An arginine juts from a helix beside an open strand edge on this target, the small ribosomal subunit protein uS10 domain-containing protein of Emiliania huxleyi. An 83-residue minibinder started out pairing its second strand with that edge and laying its second helix against the arginine. All structures and binding outcomes here were computed, not measured.

Target sequence: MVRARGQRLASIQLKGWIKQVIEAACDDVQKSTTSIGLRTSGTVRLPTERERWSYARLTYNRLIEIYGEGTQSHDATKTVHFLRYLEHTILPAHAGARAKVTLFSNELQRGYLTLL

Starting binder: QRVRLSDEQLAALNERLQELRKVSGVEVRAVVTRNDGTPTVKLVGITFEIDSDGGDTKTRAAARAALDAWLLFITIFEEEEDQ

Predicted structure:
Amino acid sequence: MVRARGQRLASIQLKGWIKQVIEAACDDVQKSTTSIGLRTSGTVRLPTERERWSYARLTYNRLIEIYGEGTQSHDATKTVHFLRYLEHTILPAHAGARAKVTLFSNELQRGYLTLL
Amino acid sequence: QRVRLSDEQLAALNERLQELRKVSGVEVRAVVTRNDGTPTVKLVGITFEIDSDGGDTKTRAAARAALDAWLLFITIFEEEEDQ
Repeated sequence: MVRARGQRLASIQLKGWIKQVIEAACDDVQKSTTSIGLRTSGTVRLPTERERWSYARLTYNRLIEIYGEGTQSHDATKTVHFLRYLEHTILPAHAGARAKVTLFSNELQRGYLTLL
Repeated sequence: QRVRLSDEQLAALNERLQELRKVSGVEVRAVVTRNDGTPTVKLVGITFEIDSDGGDTKTRAAARAALDAWLLFITIFEEEEDQ
């Protein structure tokens, strides 16, 4: 039995040029994660990016993190299934949005792999 | 608690890791440690991108490959029993 308390399982960094689109995508992420019982951070505003070298375009930037509690293996699996839903359904509904996703593991400390 | 992988499980993991390393836009973070003289690898995390347009089949394939591999890692290393 694994006893995990608020472990970060994933981070989702949503980016895009259209503020309303990014905010709507974040709302969809929050609504969907809540409906399947995943605990998240709120939507964290990150510094807006400015592209000065090619043209003055603003890139809006939001961060949502997913946490695991209790039955960490179940939360990790739910997180993967949610990220598939994000790829298949949420992001395609929000033109111009993209996400940078990082998955984190503390459980792989219990096992070892050999790389080629 | 340490889990020993079968040869078949190791081959599946290595194959999937090799596929991910060839995919542009996927970052596999791993740490090599040596205990008892045997080299081992500890997978720390995976970073990848998902795009809204769905038109770039390579980006879509990369995200799906990363998620499939991560689910495999969870399944192999899931040790929640009282053993």

Every swap was made in the binder, on the current lead of the time.

## Candidate 1

Asn14Gln, Thr40Asn and Val41Phe replaced residues touching the target's Thr114, Tyr112 and Leu113/Leu115, respectively. The candidate ranked level with the starting design, which stayed the lead. All three positions lost steady contact, suggesting that this target loop contributed little.

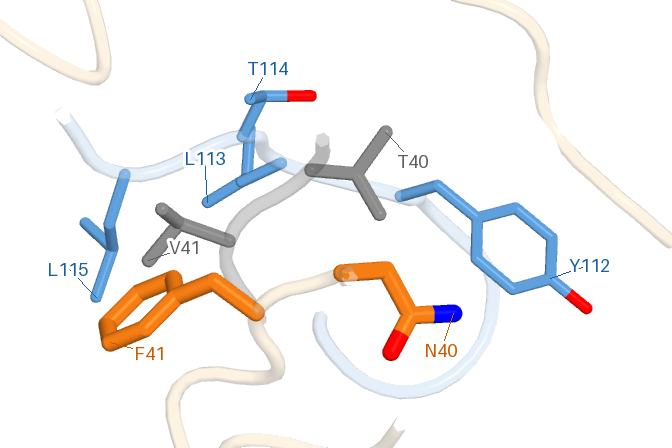
Val41Phe and Thr40Asn near target residues Tyr112 to Leu115, with old side chains gray, new ones orange and the target's blue. These views use one predicted model apiece and draw its polar contacts as dashes; a bond that most other predictions lack is treated as absent in the text.

## Candidate 2

Thr40Phe and Lys42Ser altered neighbors of the target's Tyr112 and Gln109, while Thr47Tyr removed a threonine that touched its Lys100 and hydrogen-bonded to its Thr102. The set was predicted to diminish binding. The binder shifted, Phe40 found no partner and Ser42 only grazed the target. Tyr47 kept the lysine contact but lost the hydrogen bond, perhaps being too long to make it.

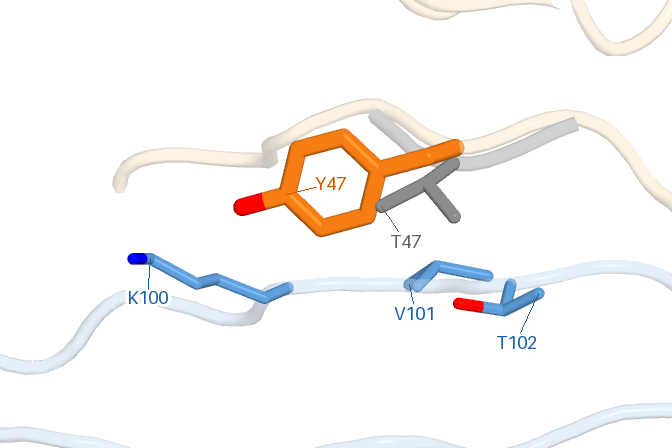
Thr47Tyr beside the target's Lys100, Val101 and Thr102.

## Candidate 3

Leu67Ala shortened a helix residue resting on the target's Val80, Leu83 and Arg84. With it came Gln1Leu, which sat at the fringe, and Glu80Lys, at a position without steady contact. This candidate ranked lower. Ala67 reached only Val80 and the binder moved, probably because a methyl group could not fill leucine's space.

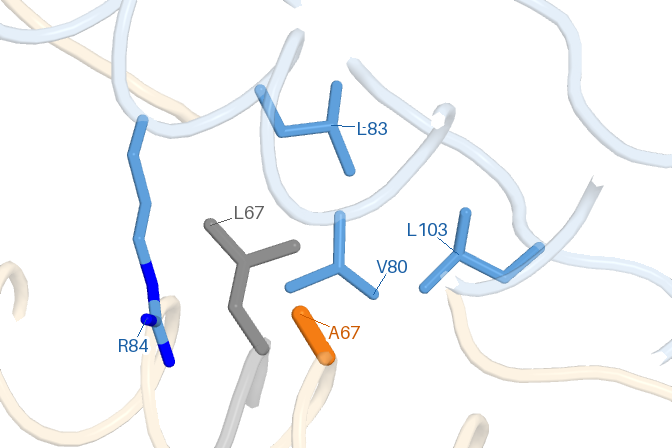
Leu67Ala with the target's Val80, Leu83, Arg84 and Leu103.

## Candidate 4

Thr40Ile changed the neighbor of the target's Tyr112, and Phe48Met replaced a ring lying on its Val101 and Leu103. Together they were predicted to destabilize the complex. Ile40 touched the target's Thr114 instead. Met48 kept its backbone pairing but stopped packing against Val101, so a flexible chain may cover this patch less well than a ring.

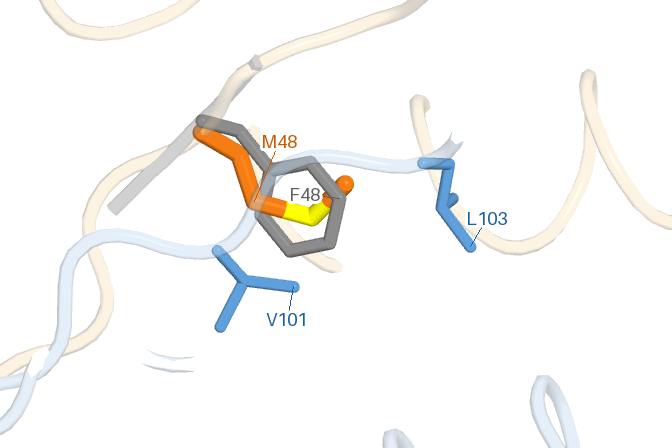
Phe48Met over the target's Val101 and Leu103.

## Candidate 5

Ile50Met changed a strand residue nestled among the target's Leu86, Glu87, Leu91 and Val101. Leu71Glu changed a helix residue that only brushed its Val80, Arg84 and their neighbors. The pair was predicted to boost binding and became the current lead. Met50 kept the old contacts and also reached the target's Leu83, while Glu71 lay against Val80 and formed a salt bridge with Arg84. Deeper packing, charge pairing or both could explain the gain.

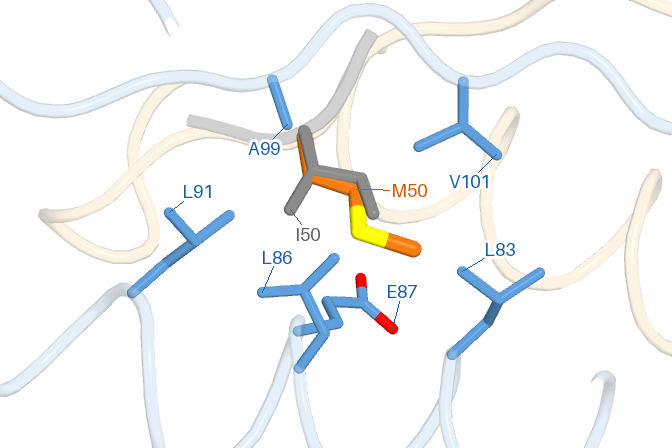
Ile50Met among the target's Leu83, Leu86, Glu87, Leu91, Ala99 and Val101.

## Candidate 6

Three swaps came together: Gly45Glu, where glycine skimmed the target's Leu103 and Ser105; Gly54Pro, in a loop without contacts; and Ile74Leu, against the target's Ala76. The result ranked higher and took over as lead. Glu45 leaned on the target's Phe104, Leu74 added its Thr71, and in the shifted pose the binder's Arg60 paired with the target's Glu87. Pro54 touched nothing, though replacing two glycines may have stiffened the binder.

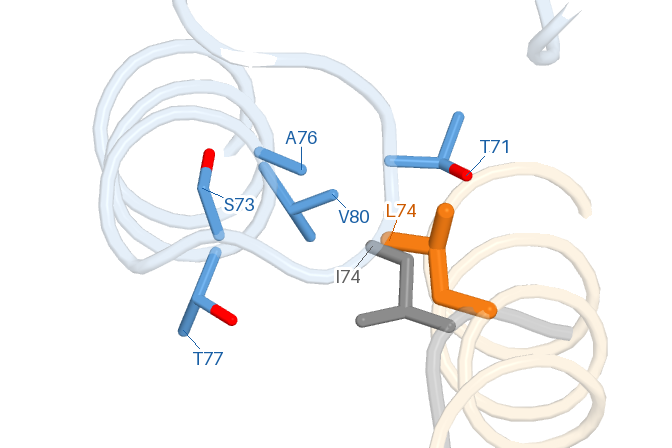
Ile74Leu near the target's Thr71, Ser73, Ala76, Thr77 and Val80.

## Candidate 7

Val3Ile altered a residue touching the target's Asn106 and backbone-bonded to its Glu107 and Gln109; Asn14Met altered one that by now had no steady partner. The ranking hardly moved, and neither was kept. Ile3 lost those bonds, which suggests they were dispensable.

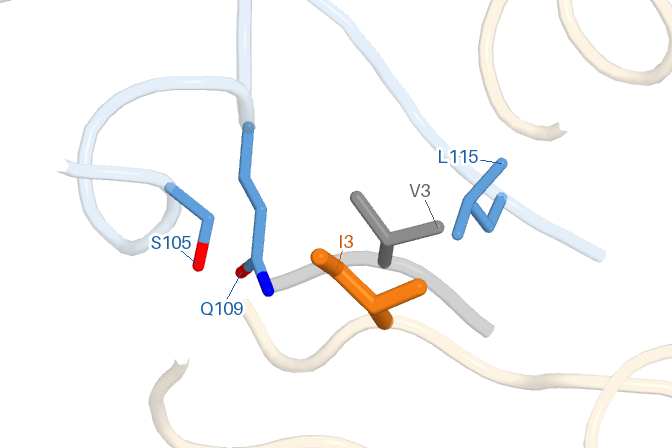
Val3Ile near the target's Ser105, Gln109 and Leu115, with the old binder laid onto the new pose.

## Candidate 8

Phe48Asp put a charge in place of the ring on the target's Val101 and Leu103, and Asp51His changed a residue just skirting its Arg98. Predicted binding was greatly diminished. His51 now rested on Arg98, but Asp48 retained only backbone pairing and the binder shifted. A short carboxylate on a greasy patch was the likely problem.

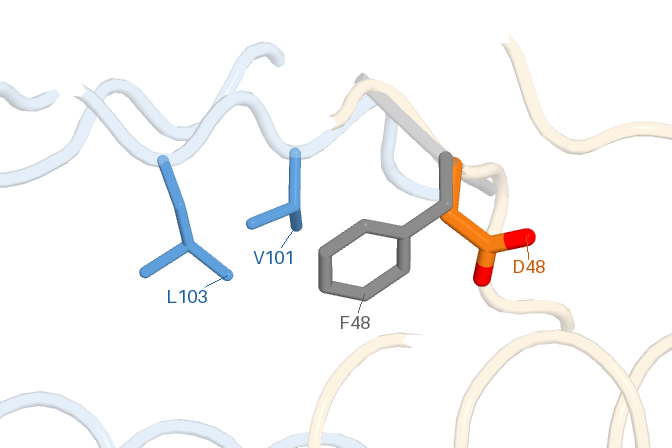
Phe48Asp facing the target's Val101 and Leu103.

## Candidate 9

Phe48Lys placed the opposite charge at that patch. It came with Arg4Phe, at the edge of the target's Gln109, and Lys42Met, which removed a salt bridge to its Glu107. The candidate ranked far lower, and no reliable binding arrangement emerged. New contacts could not be read, but the result fits a need for a nonpolar ring at position 48.

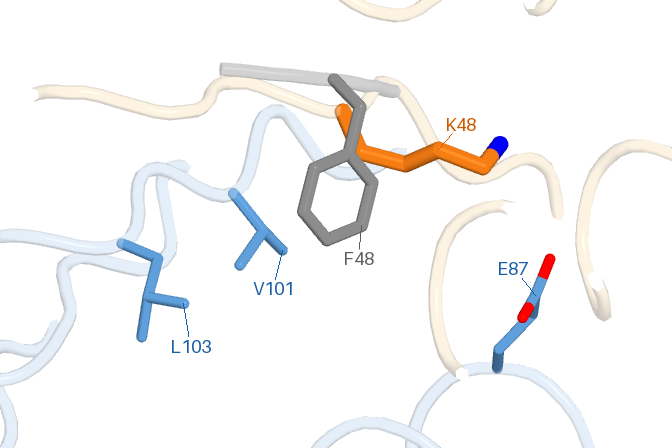
Phe48Lys with the target's Glu87, Val101 and Leu103.

## Candidate 10

Arg60Gln and Arg64Lys replaced two helix arginines, both salt-bridged to the target's Glu87. Predicted binding was essentially unchanged, and the lead stood. Both bridges disappeared, so they were probably worth little, as exposed ion pairs often are, or were offset by new strand contacts with the target's Arg98 and Lys100.

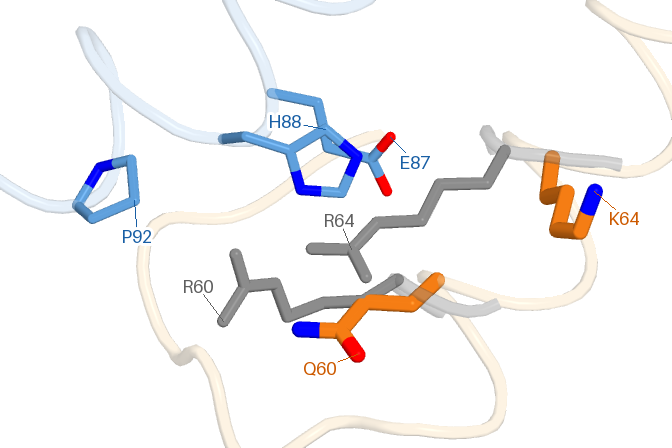
Arg64Lys and Arg60Gln near the target's Glu87, His88 and Pro92.

## Candidate 11

Ile46Val trimmed a strand residue that both paired with and packed against the target's Leu103, while Asn14Tyr changed a position without contacts. This one tied roughly with the lead and was set aside. Val46 lost the packing but kept the backbone bond, apparently the more useful part.

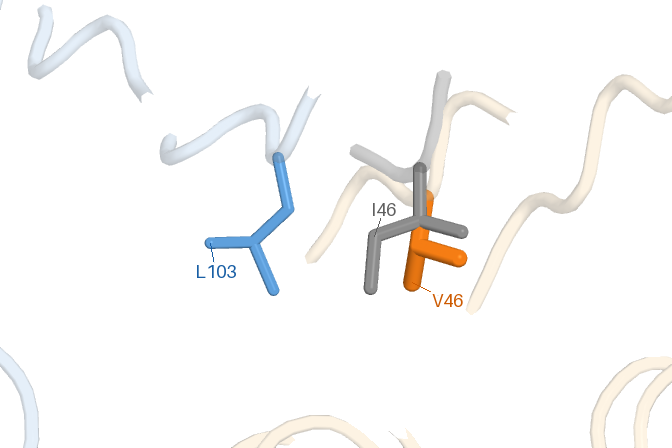
Ile46Val beside the target's Leu103.

## Candidate 12

Leu5Thr changed a loop residue without steady contact, and Val44Lys one that hydrogen-bonded through its backbone to the target's Ser105. The swaps were predicted to stabilize the complex, giving a new lead. Lys44 made the same bonds and Thr5 none, so their own contacts do not explain the gain. A shift in pose may have helped: the binder's Thr40, Val41 and Leu43 gained contacts with the target's Tyr112, Leu113 and Ser105, respectively.

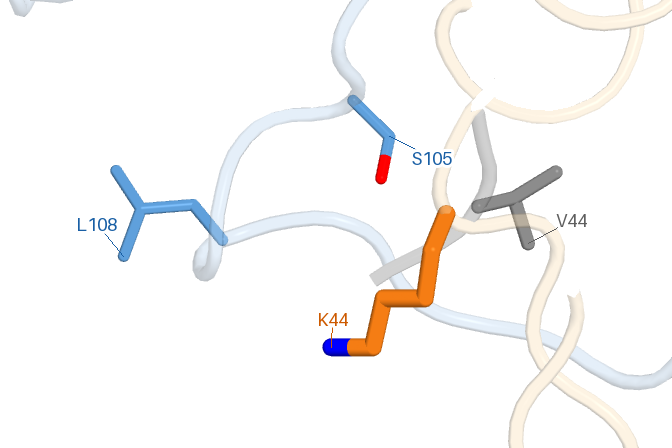
Val44Lys near the target's Ser105 and Leu108.

## Candidate 13

Arg2Ser affected a residue with no steady partner, and Leu10Ala a first-helix residue resting on the target's Leu113. The ranking was about even, so the lead was retained. Ala10 only grazed that leucine, hinting that the contact was peripheral.

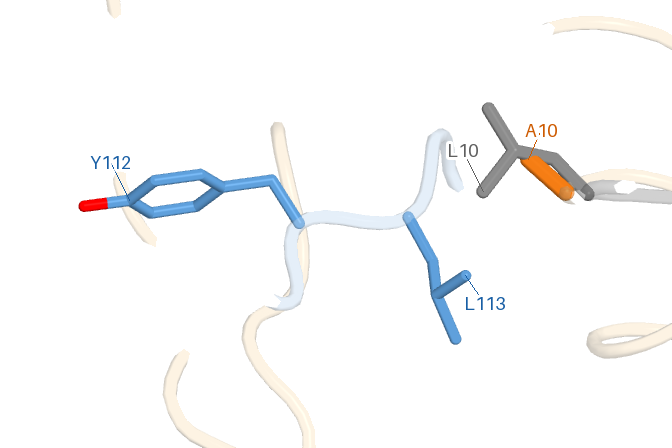
Leu10Ala near the target's Tyr112 and Leu113.

## Candidate 14

Asp7Pro and Glu15Arg changed first-helix positions with no steady hold on the target. No real change in binding was predicted, and both were dropped. The new residues made no contacts either, which probably explains the tolerance.

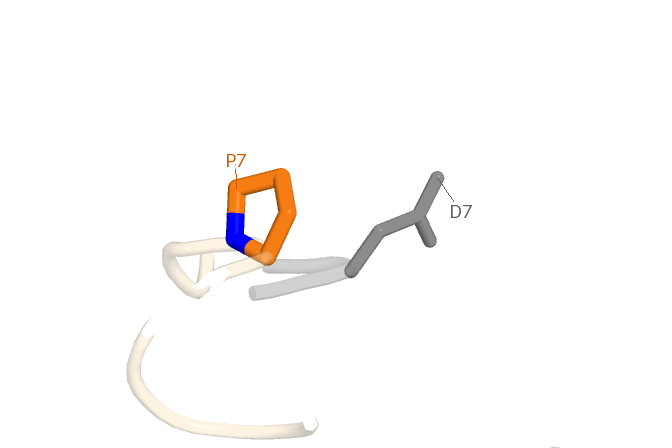
Asp7Pro, with no target residue close enough to draw.

## Candidate 15

Ser24Pro, in a loop, and Thr75Asp, in the second helix, also replaced residues without target partners. The candidate ranked alongside the lead without displacing it. Neither replacement engaged the target.

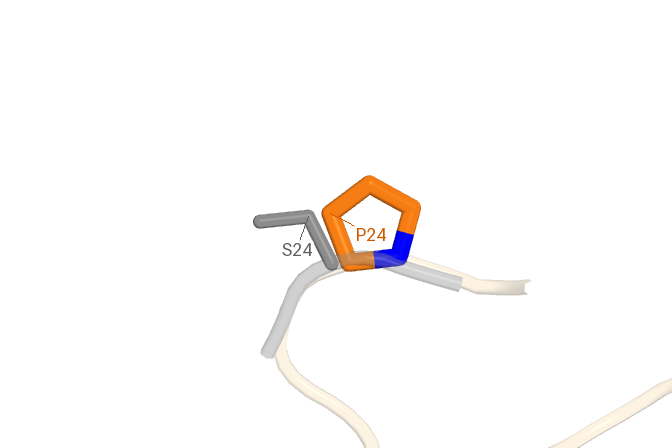
Ser24Pro, too far from the target for any of its residues to be drawn.

## Candidate 16

Arg21Gln changed a first-helix residue without contacts, and Glu45Pro a strand residue lying on the target's Thr102 and Phe104. The pair was predicted to destabilize the complex severely. Pro45 held only Phe104, the binder shifted, and contacts with the target's Tyr112 and Leu113 were lost. Proline has no amide hydrogen and a constrained backbone, so it likely distorted the pairing strand.

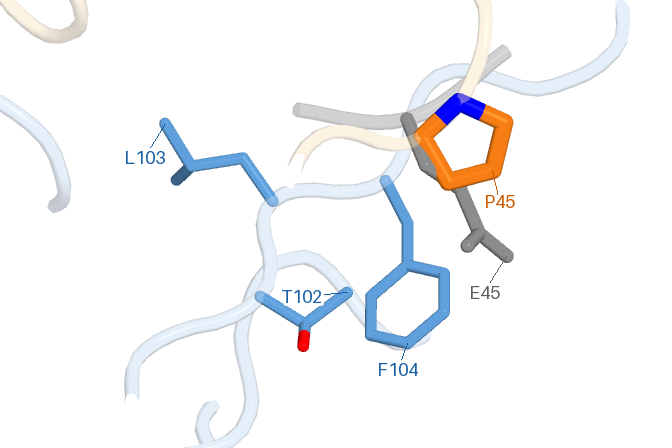
Glu45Pro against the target's Thr102, Leu103 and Phe104.

## Candidate 17

Val3Ile returned, now at a position without steady contact, along with Glu80Asp, where the backbone had hydrogen-bonded to the target's Arg110. The ranking stayed much the same, and neither was adopted. Asp80 lost that bond, seemingly at little cost.

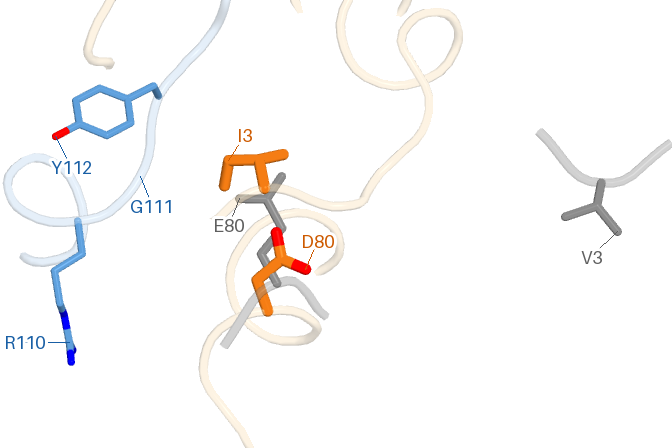
Glu80Asp and Val3Ile near the target's Arg110, Gly111 and Tyr112.

## What the predictions favor

Candidate 12 was the best overall and ranked far higher than the start, with a confidently predicted interface. It carried Leu5Thr, Val44Lys, Gly45Glu, Ile50Met, Gly54Pro, Leu71Glu and Ile74Leu.

Final binder: QRVRTSDEQLAALNERLQELRKVSGVEVRAVVTRNDGTPTVKLKEITFEMDSDPGDTKTRAAARAALDAWELFLTIFEEEEDQ

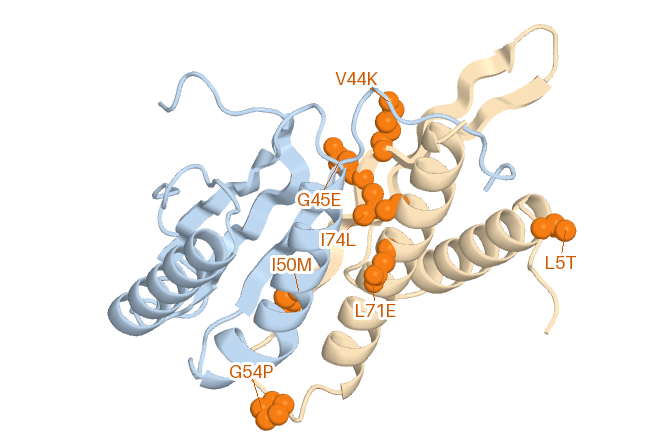
The final complex, with the target pale blue, the binder pale orange and side chains that differ from the start as orange spheres.

No swap was tested alone, so individual roles remain inferences. The predictions favor a regular binder strand, residues 44 to 50, paired with the target's edge from Ala99 to Ser105. Along it, they favor an aromatic ring at 48 over the target's Val101 and Leu103, a long nonpolar chain at 50 reaching its Leu83, and a small hydroxyl-bearing residue at 47 for its Thr102.

On the binder's second helix, they favor leucine-sized groups at 67 and 74, against the target's Leu83 and Ala76, and acids at 68 and 71 around its Arg84. Salt bridges to the target's Glu87 and individual contacts with its C-terminal loop appeared more negotiable. The things to avoid are charge at binder position 48, proline at 45 and a side chain too small to fill position 67.